# Reading a helical groove: designing a minibinder for a DUF2877 protein

The target is a DUF2877 domain-containing protein from Escherichia coli; the sequence used here may be one domain of it. DUF marks a domain of unknown function.

Target sequence: DRNRSHWSTSKTPSYTKSVSWQHHRRAVIQAVNDKQNIASAVASMMGLGIGLTPSADDYLTGLALILFIPGHPAEKYKEEFYLGLQRGKNNTTLLSAITLEAALQQRCRENIHRFIHNIIYDIPGNATQAIEKIKHIGSSSGCDMLYGMADGCALSQTYGGNYVS

The site is built mostly from helices. Its middle is largely greasy, with Phe115, Ile119, Ile131, Leu146, Met149 and Ala150. Charged residues lie around it: Arg25, Lys135, Asp122 and Asp151. Small residues, from Gly138 to Cys143, line another part.

The binder is a 63-residue minibinder with two helices joined by a loop.

Starting binder: METKKEKEEKEYLIKKMNELLKEFKKDFEKEMEKEDSEETEEKGILLFYNFMKKHNKLRKKLQ

Folding the sequences together gives this model.
């Protein structure tokens, strides 16, 4: 009955439902906070999930888009993140690996870039209109990516770049 | 040295940002536990949008 649909109306659990997902996500966050083992943590997470762009890679994409905004306290660890991508690229699809590498350079779909930009620079806007633009990408990949972005924002706060103790 | 008032204001802002993050993660994870659908996607995007707007405003006050 779904022979017209070329994508799954997937019942695949999002990465937030997996014990494996939570464990690996916490390891990446811990590695960034510790400023150690970032490459290993990133590589271990790549390729987890189902689909053309695995859910873990979508999370890492969102995380990278925030962490490596110029001025973010973790920006200087971009090379360690990149090294992790290289170690893990054989665990995932070519499309996903390319997408992740682009995210390190702040390259992503224009609607995602504009969405982040408008929020960061407090550009007046309608939340409904912003949601409609992101919704048109229309995949659970968007939600996993948003979770990564949120963790990136949180890491700016707890990473200590703007907080001197 | 910053004043006592300035230090107390920064500590309050950081506490508020931590509370925002905890609430967002709770609400977002609860929504993402549901079966994937257009509705759950829209709700997740809304939660994130509201979180980022509030978080960014508080972060700018710290700077």

Every structure and every binding effect below is computed, not measured, so read each as a prediction. Each design changes the current lead, and its mutations are kept only if it is predicted to beat that lead.

## I45L and R59K

Would you expect I45L with R59K to destabilise the binder–target complex?

Prediction: No, the complex is likely stabilised, by a large margin. Both mutations carry forward.

Both positions are on the binder's second helix. Ile45 sits against the target's Ile131, Ile134, Lys135 and Leu146. Leu45 keeps the three greasy neighbours and swaps Lys135 for Phe115. Position 59 only grazes Ser156 either way. A leucine reaching another greasy residue may help, but the whole pose shifts, so the gain can't be pinned on one mutation.

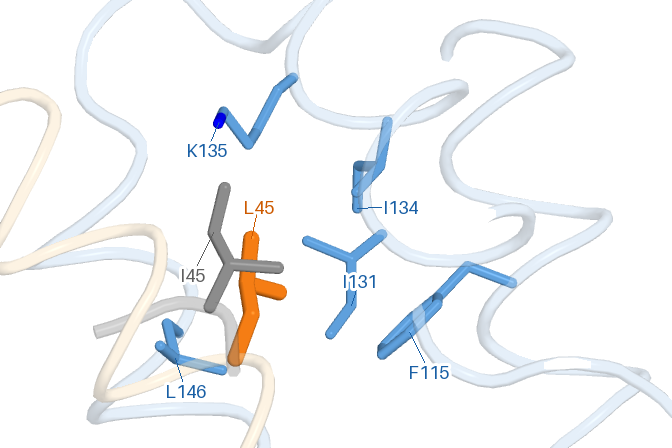
Close-up of I45L, old side chain gray and new one orange, with the target's Phe115, Ile131, Ile134, Lys135 and Leu146 in blue. Only one of the repeated predictions is pictured each time, with dashes for its possible hydrogen bonds; the description keeps to bonds found in a majority of the models.

## K25P and E38K

Is the K25P, E38K variant a weaker or stronger partner for the target?

Prediction: Weaker, it appears, and by a lot. The lead stays as it was.

Neither Lys25, on the first helix, nor Glu38, at the start of the second, has a steady contact in the lead, and the model finds no reliable placement for the variant. Lost contacts therefore don't explain the drop. Proline is a known helix breaker, so K25P may harm the binder's own fold.

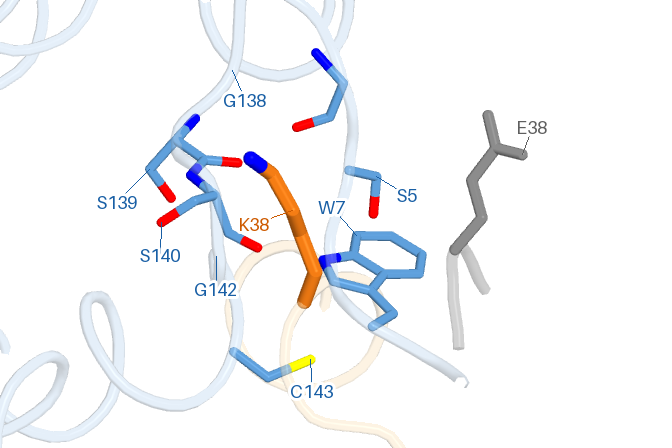
Close-up of E38K, laid onto the earlier design's pose, near the target's Trp7, Ser139, Ser140 and Cys143.

## L21R and K25S

Assess whether the L21R, K25S variant is likely to gain or lose affinity for the target.

Prediction: Likely to lose affinity, heavily. Neither mutation is kept.

Leu21, on the first helix, rests against the target's Ala154 and Gln157, while Lys25 touches nothing steadily. With both changed, the binder has no dependable modelled position. Putting a charged arginine where a greasy leucine meets Ala154 is a plausible cause, though K25S is not ruled out.

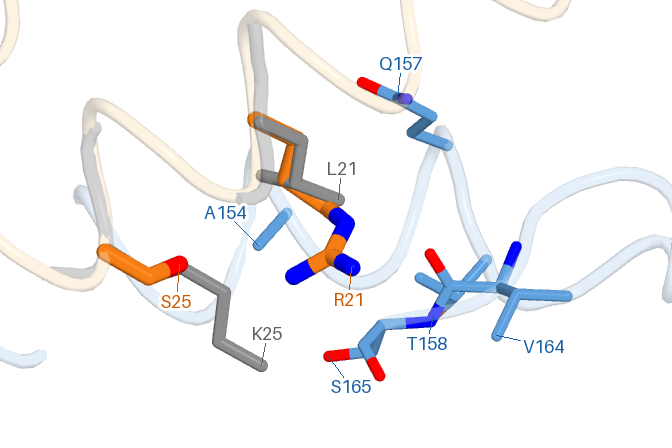
Close-up of L21R and K25S, laid onto the earlier design's pose, near the target's Ala154, Gln157 and Thr158.

## F28P, S37K and G44P

Would you expect F28P, S37K and G44P together to destabilise the binder–target complex?

Prediction: Yes, the complex is likely destabilised, and severely. The lead is unchanged.

Phe28, on the first helix, lies against the target's Leu146, Tyr147 and Ala150. Ser37 in the loop and Gly44 on the second helix make only slight contact, with Cys143 and Leu146. The variant has no trustworthy pose. Two prolines placed within helices probably disturb the fold, and F28P also removes an aromatic ring from the interface.

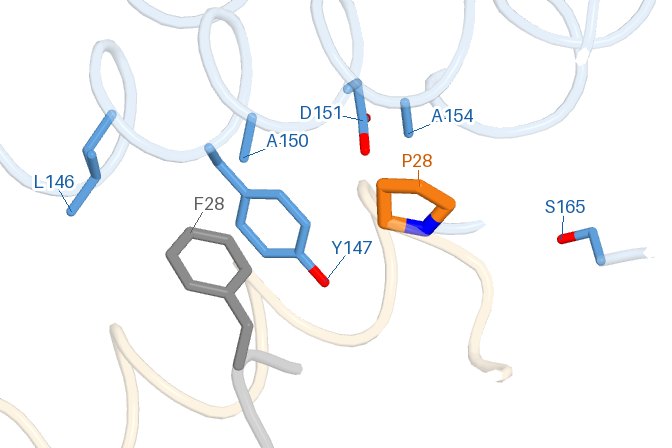
Close-up of F28P, laid onto the earlier design's pose, near the target's Leu146, Tyr147 and Ala150.

## N18D and T40H

Is the N18D, T40H variant a weaker or stronger partner for the target?

Prediction: Weaker, it appears, by a wide margin. Both mutations are dropped.

Asn18, on the first helix, sits against the target's Tyr163; Thr40, on the second, sits against Cys143. N18D adds a negative charge and T40H a bulkier ring, but the modelled placement is too uncertain to show which matters. The contacts leave this result unexplained.

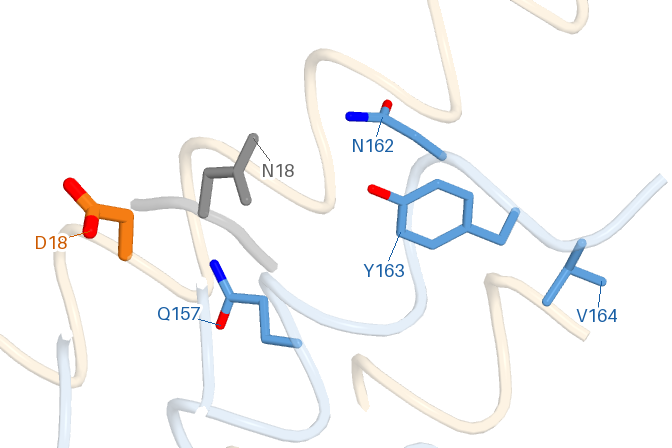
Close-up of N18D near the target's Gln157, Asn162, Tyr163 and Val164.

## D36F and K53A

Assess whether the D36F, K53A variant is likely to gain or lose affinity for the target.

Prediction: Likely to lose affinity, and a great deal of it. The lead stands.

In the loop, Asp36 pairs with the target's Lys17 but also lies near the like-charged Asp144. Phe36 gives up that pairing and rests on Ser139, Ser140 and Cys143. On the second helix, Lys53 has a salt bridge with Asp122 and a hydrogen bond to the backbone of Ile123; Ala53 has neither. Losing Lys53's charge is a likely cost, though the two effects aren't separated.

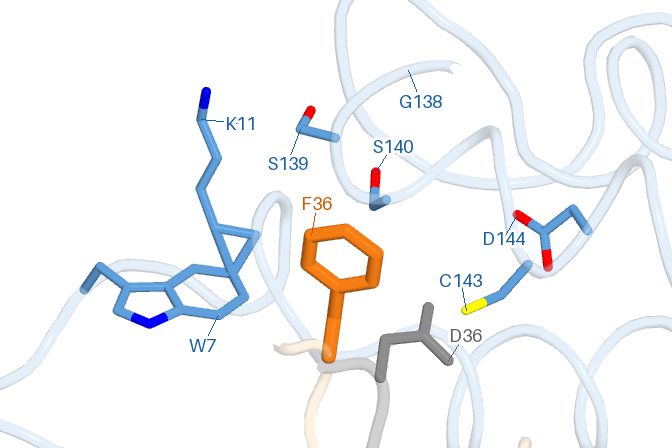
Close-up of D36F near the target's Lys11, Ser139, Ser140, Cys143 and Asp144.

## E29Q and F48R

Would you expect E29Q with F48R to destabilise the binder–target complex?

Prediction: Yes, the complex is likely destabilised, to a large degree. Nothing carries forward.

Glu29, on the first helix, forms a salt bridge with the target's Arg25. Phe48, on the second, is buried among Phe115, Ile119, Leu146, Met149, Ala150 and Cys153. The variant has no settled pose. A charged arginine suits that greasy pocket poorly, and neutral Gln29 can't keep the salt bridge; either could contribute.

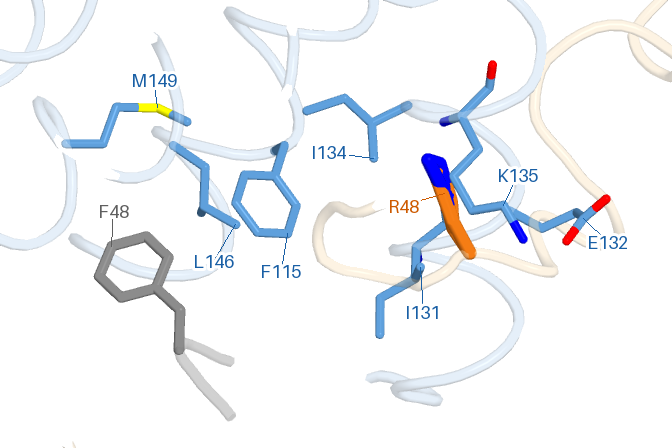
Close-up of F48R, laid onto the earlier design's pose, near the target's Phe115, Leu146 and Met149.

## E29K and M52V

Is the E29K, M52V variant a weaker or stronger partner for the target?

Prediction: Weaker, it appears, and strongly so. The lead remains.

Lys29 loses the salt bridge with the target's Arg25 and only brushes Tyr147. On the second helix, Met52 touches Ile119 and Cys153, while the smaller Val52 keeps only Ile119. Swapping an attractive charge for a repulsive one near Arg25 is a likely penalty, with the lost Cys153 contact a possible second.

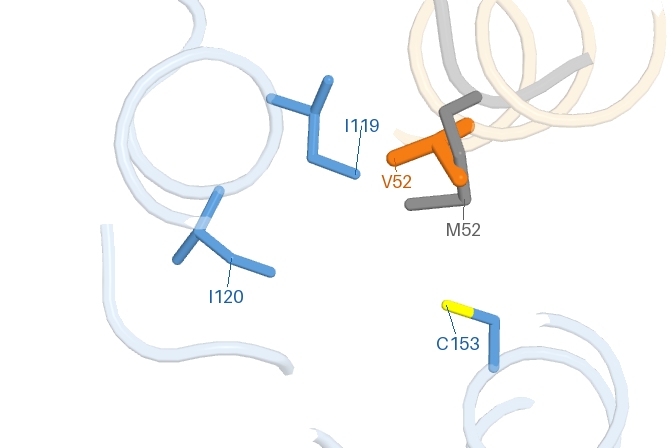
Close-up of M52V near the target's Ile119, Ile120 and Cys153.

## E35Y and E42D

Assess whether the E35Y, E42D variant is likely to gain or lose affinity for the target.

Prediction: Likely to lose affinity, by a large amount. Neither mutation is kept.

Loop residue Glu35 has no steady contact. Glu42, on the second helix, forms a salt bridge with the target's Lys135. Aspartate keeps the charge on a shorter side chain, which may reach Lys135 less well. With no reliable pose for the variant, that remains a guess.

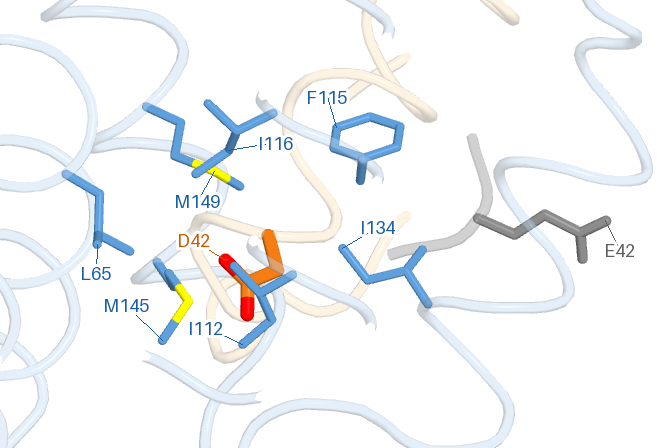
Close-up of E42D, laid onto the earlier design's pose, near the target's Phe115, Ile134 and Met149.

## M17T and M52L

Would you expect M17T with M52L to destabilise the binder–target complex?

Prediction: Yes, the complex is likely destabilised, and markedly. The lead is unchanged.

Met17, on the first helix, makes a backbone hydrogen bond to the target's Gln157. Thr17 instead bonds to the backbone of Pro70 and rests on Gly71, as the pose shifts. Leu52 keeps Ile119 but loses Cys153. The displaced pose, which also costs Leu21 its contact with Gln157, may matter more than either side chain.

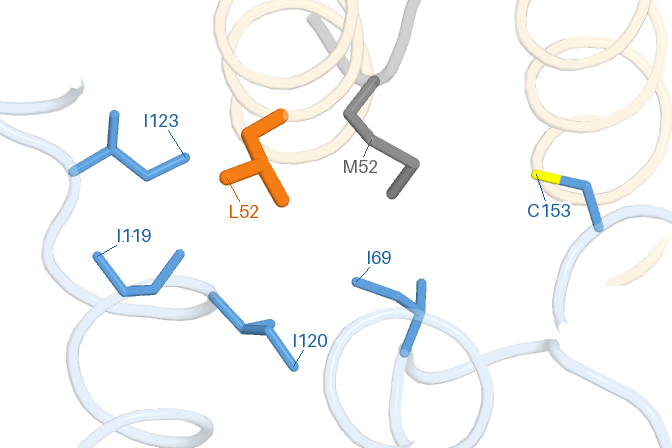
Close-up of M52L near the target's Ile119, Ile120 and Cys153.

## M17R and N18D

Is the M17R, N18D variant a weaker or stronger partner for the target?

Prediction: Weaker, it appears, by a clear but not extreme margin. Both mutations are dropped.

Arg17 loses the backbone hydrogen bond to the target's Gln157 and merely grazes Gln157 and Tyr163. Asp18 has no steady contact, where Asn18 rested on Tyr163. Leu62 picks up Tyr163, apparently not enough to compensate for a looser end of the first helix.

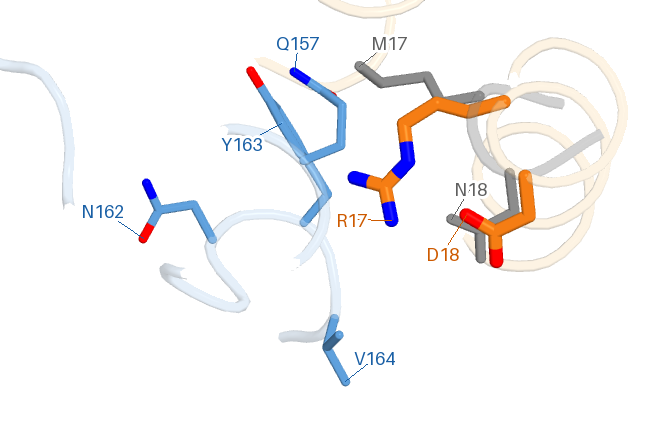
Close-up of M17R and N18D near the target's Gln157, Asn162, Tyr163 and Val164.

## E41Q and F51Y

Assess whether the E41Q, F51Y variant is likely to gain or lose affinity for the target.

Prediction: Likely to gain affinity, by a clear margin. Both mutations join the lead.

Both positions are on the second helix. Glu41 sits against the target's Gly142 and Cys143; Gln41 hydrogen-bonds to the backbone of Ile137 and Gly138 and still touches Gly142. Phe51 only skims Gln157, whereas Tyr51, with its added hydroxyl, hydrogen-bonds to it. These new polar contacts plausibly help, but their shares can't be separated.

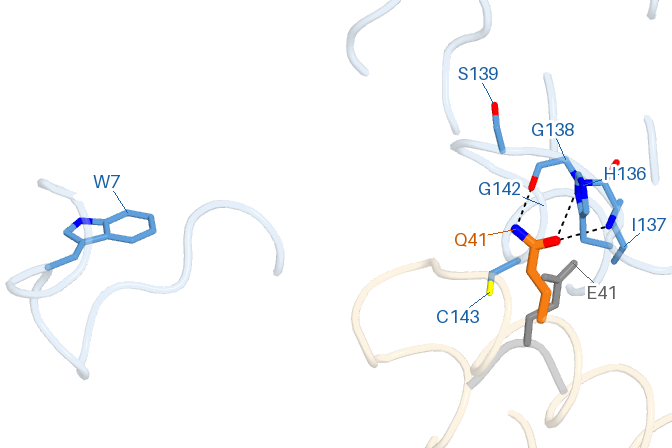
Close-up of E41Q near the target's Ile137, Gly138, Gly142 and Cys143.

## E33R, E35G and D36P

Would you expect E33R, E35G and D36P together to destabilise the binder–target complex?

Prediction: No, the complex is likely stabilised, by a clear margin. All three mutations carry forward.

Arg33, at the end of the first helix, only grazes the target's Tyr147, and Gly35 touches nothing steadily. In the loop, Asp36 bonds to the backbone of Gly142 and Cys143 but sits near Asp144. Pro36 gives up those bonds and rests on Ser140 and Cys143. Relief from like-charge repulsion may outweigh the loss, though three mutations share the result.

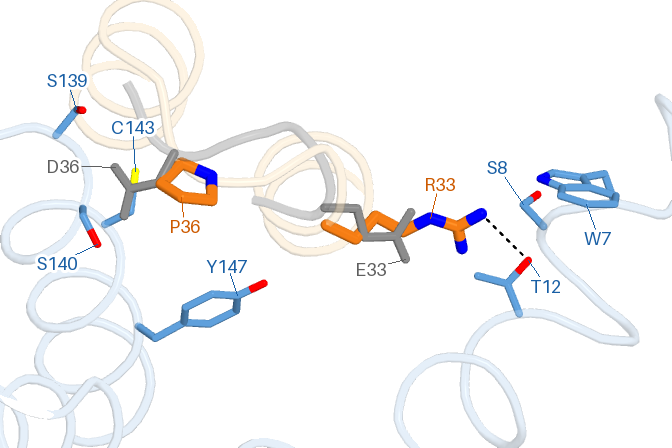
Close-up of E33R and D36P near the target's Ser139, Ser140, Cys143 and Tyr147.

## N18S, L21T and R33E

Is the N18S, L21T, R33E variant a weaker or stronger partner for the target?

Prediction: Weaker, it appears, by a clear margin. The lead stays put.

Asn18 now hydrogen-bonds to the target's Gln157; the shorter Ser18 barely reaches it, and Met17's backbone bond to Gln157 goes too. Thr21 still touches Ala154 and Gln157, but is smaller and more polar than leucine. Position 33 grazes Tyr147 either way. Weaker hold on Gln157 is the likeliest reading.

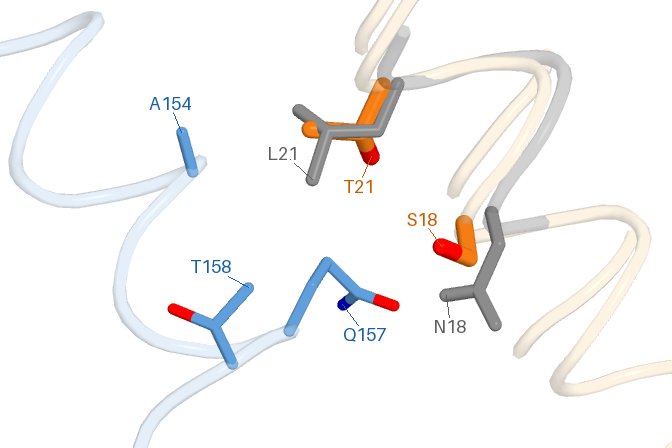
Close-up of N18S and L21T near the target's Ala154, Gln157 and Thr158.

## E29W and K59S

Assess whether the E29W, K59S variant is likely to gain or lose affinity for the target.

Prediction: Likely to lose affinity, and heavily. Neither mutation is kept.

Glu29 pairs with the target's Arg25 despite lying near the like-charged Asp151. Trp29 rests on Arg25 and Tyr147, but its neutral ring can't replace the salt bridge. Ser59 just brushes Gly161 and Asn162, where Lys59 had no steady contact. The lost charge pair is a plausible cause.

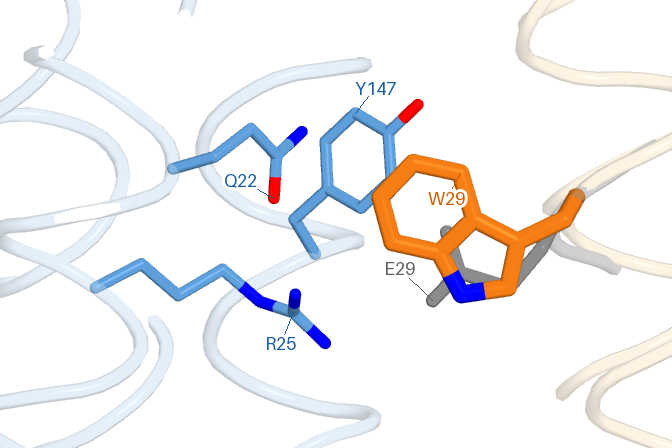
Close-up of E29W near the target's Gln22, Arg25 and Tyr147.

## M32I and F48I

Would you expect M32I with F48I to destabilise the binder–target complex?

Prediction: Yes, the complex is likely destabilised, by a large margin. The lead is unchanged.

Met32, on the first helix, touches the target's Cys143, Leu146 and Tyr147 and makes a backbone hydrogen bond to Tyr147; Ile32 keeps only a contact with Tyr147. Ile48 retains Phe115 and Ala150 but loses Phe48's other four neighbours. Isoleucine is greasy yet smaller than phenylalanine, so it probably fills the pocket less well.

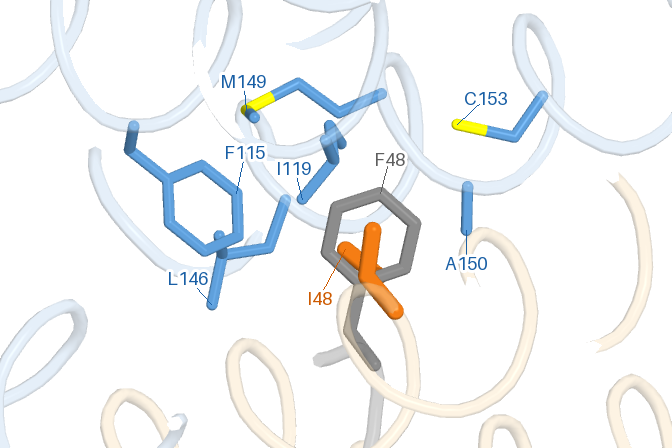
Close-up of F48I near the target's Phe115, Ile119, Leu146, Met149, Ala150 and Cys153.

## The best design

The best prediction overall is the lead set by E33R, E35G and D36P, which also carries I45L, R59K, E41Q and F51Y. It is predicted to be a far stronger partner than the starting binder.

Final binder: METKKEKEEKEYLIKKMNELLKEFKKDFEKEMRKGPSEETQEKGLLLFYNYMKKHNKLKKKLQ

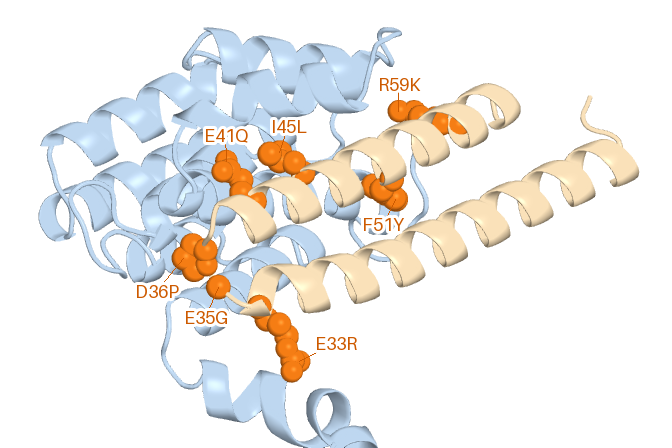
The whole final complex, target pale blue and binder pale orange, with side chains that differ from the start shown as orange spheres.

## What this target wants from a binder

The predictions favor a greasy core on the binder's second helix. Phe48 is its centre, and both arginine and isoleucine there appear in much weaker designs. Leu45 and Met52 extend it, and Phe28 and Leu21 add greasy contacts from the first helix. Keep these side chains large and uncharged.

Around that core, match charges: Glu29 to the target's Arg25, Glu42 to Lys135, and Lys53 and Lys60 to Asp122. Gln, Lys and Trp at position 29 all come with large predicted losses, though always beside another mutation.

Gln157 favors polar partners: Asn18 and the backbone of Met17 in the final design. Near the small residues around Cys143, Gln41 and Pro36 look suitable, but each arrived with other changes.

Avoid charge in the greasy pocket, and be wary of proline within the helices. Because every design combines mutations, these are leads to test one at a time, not settled rules.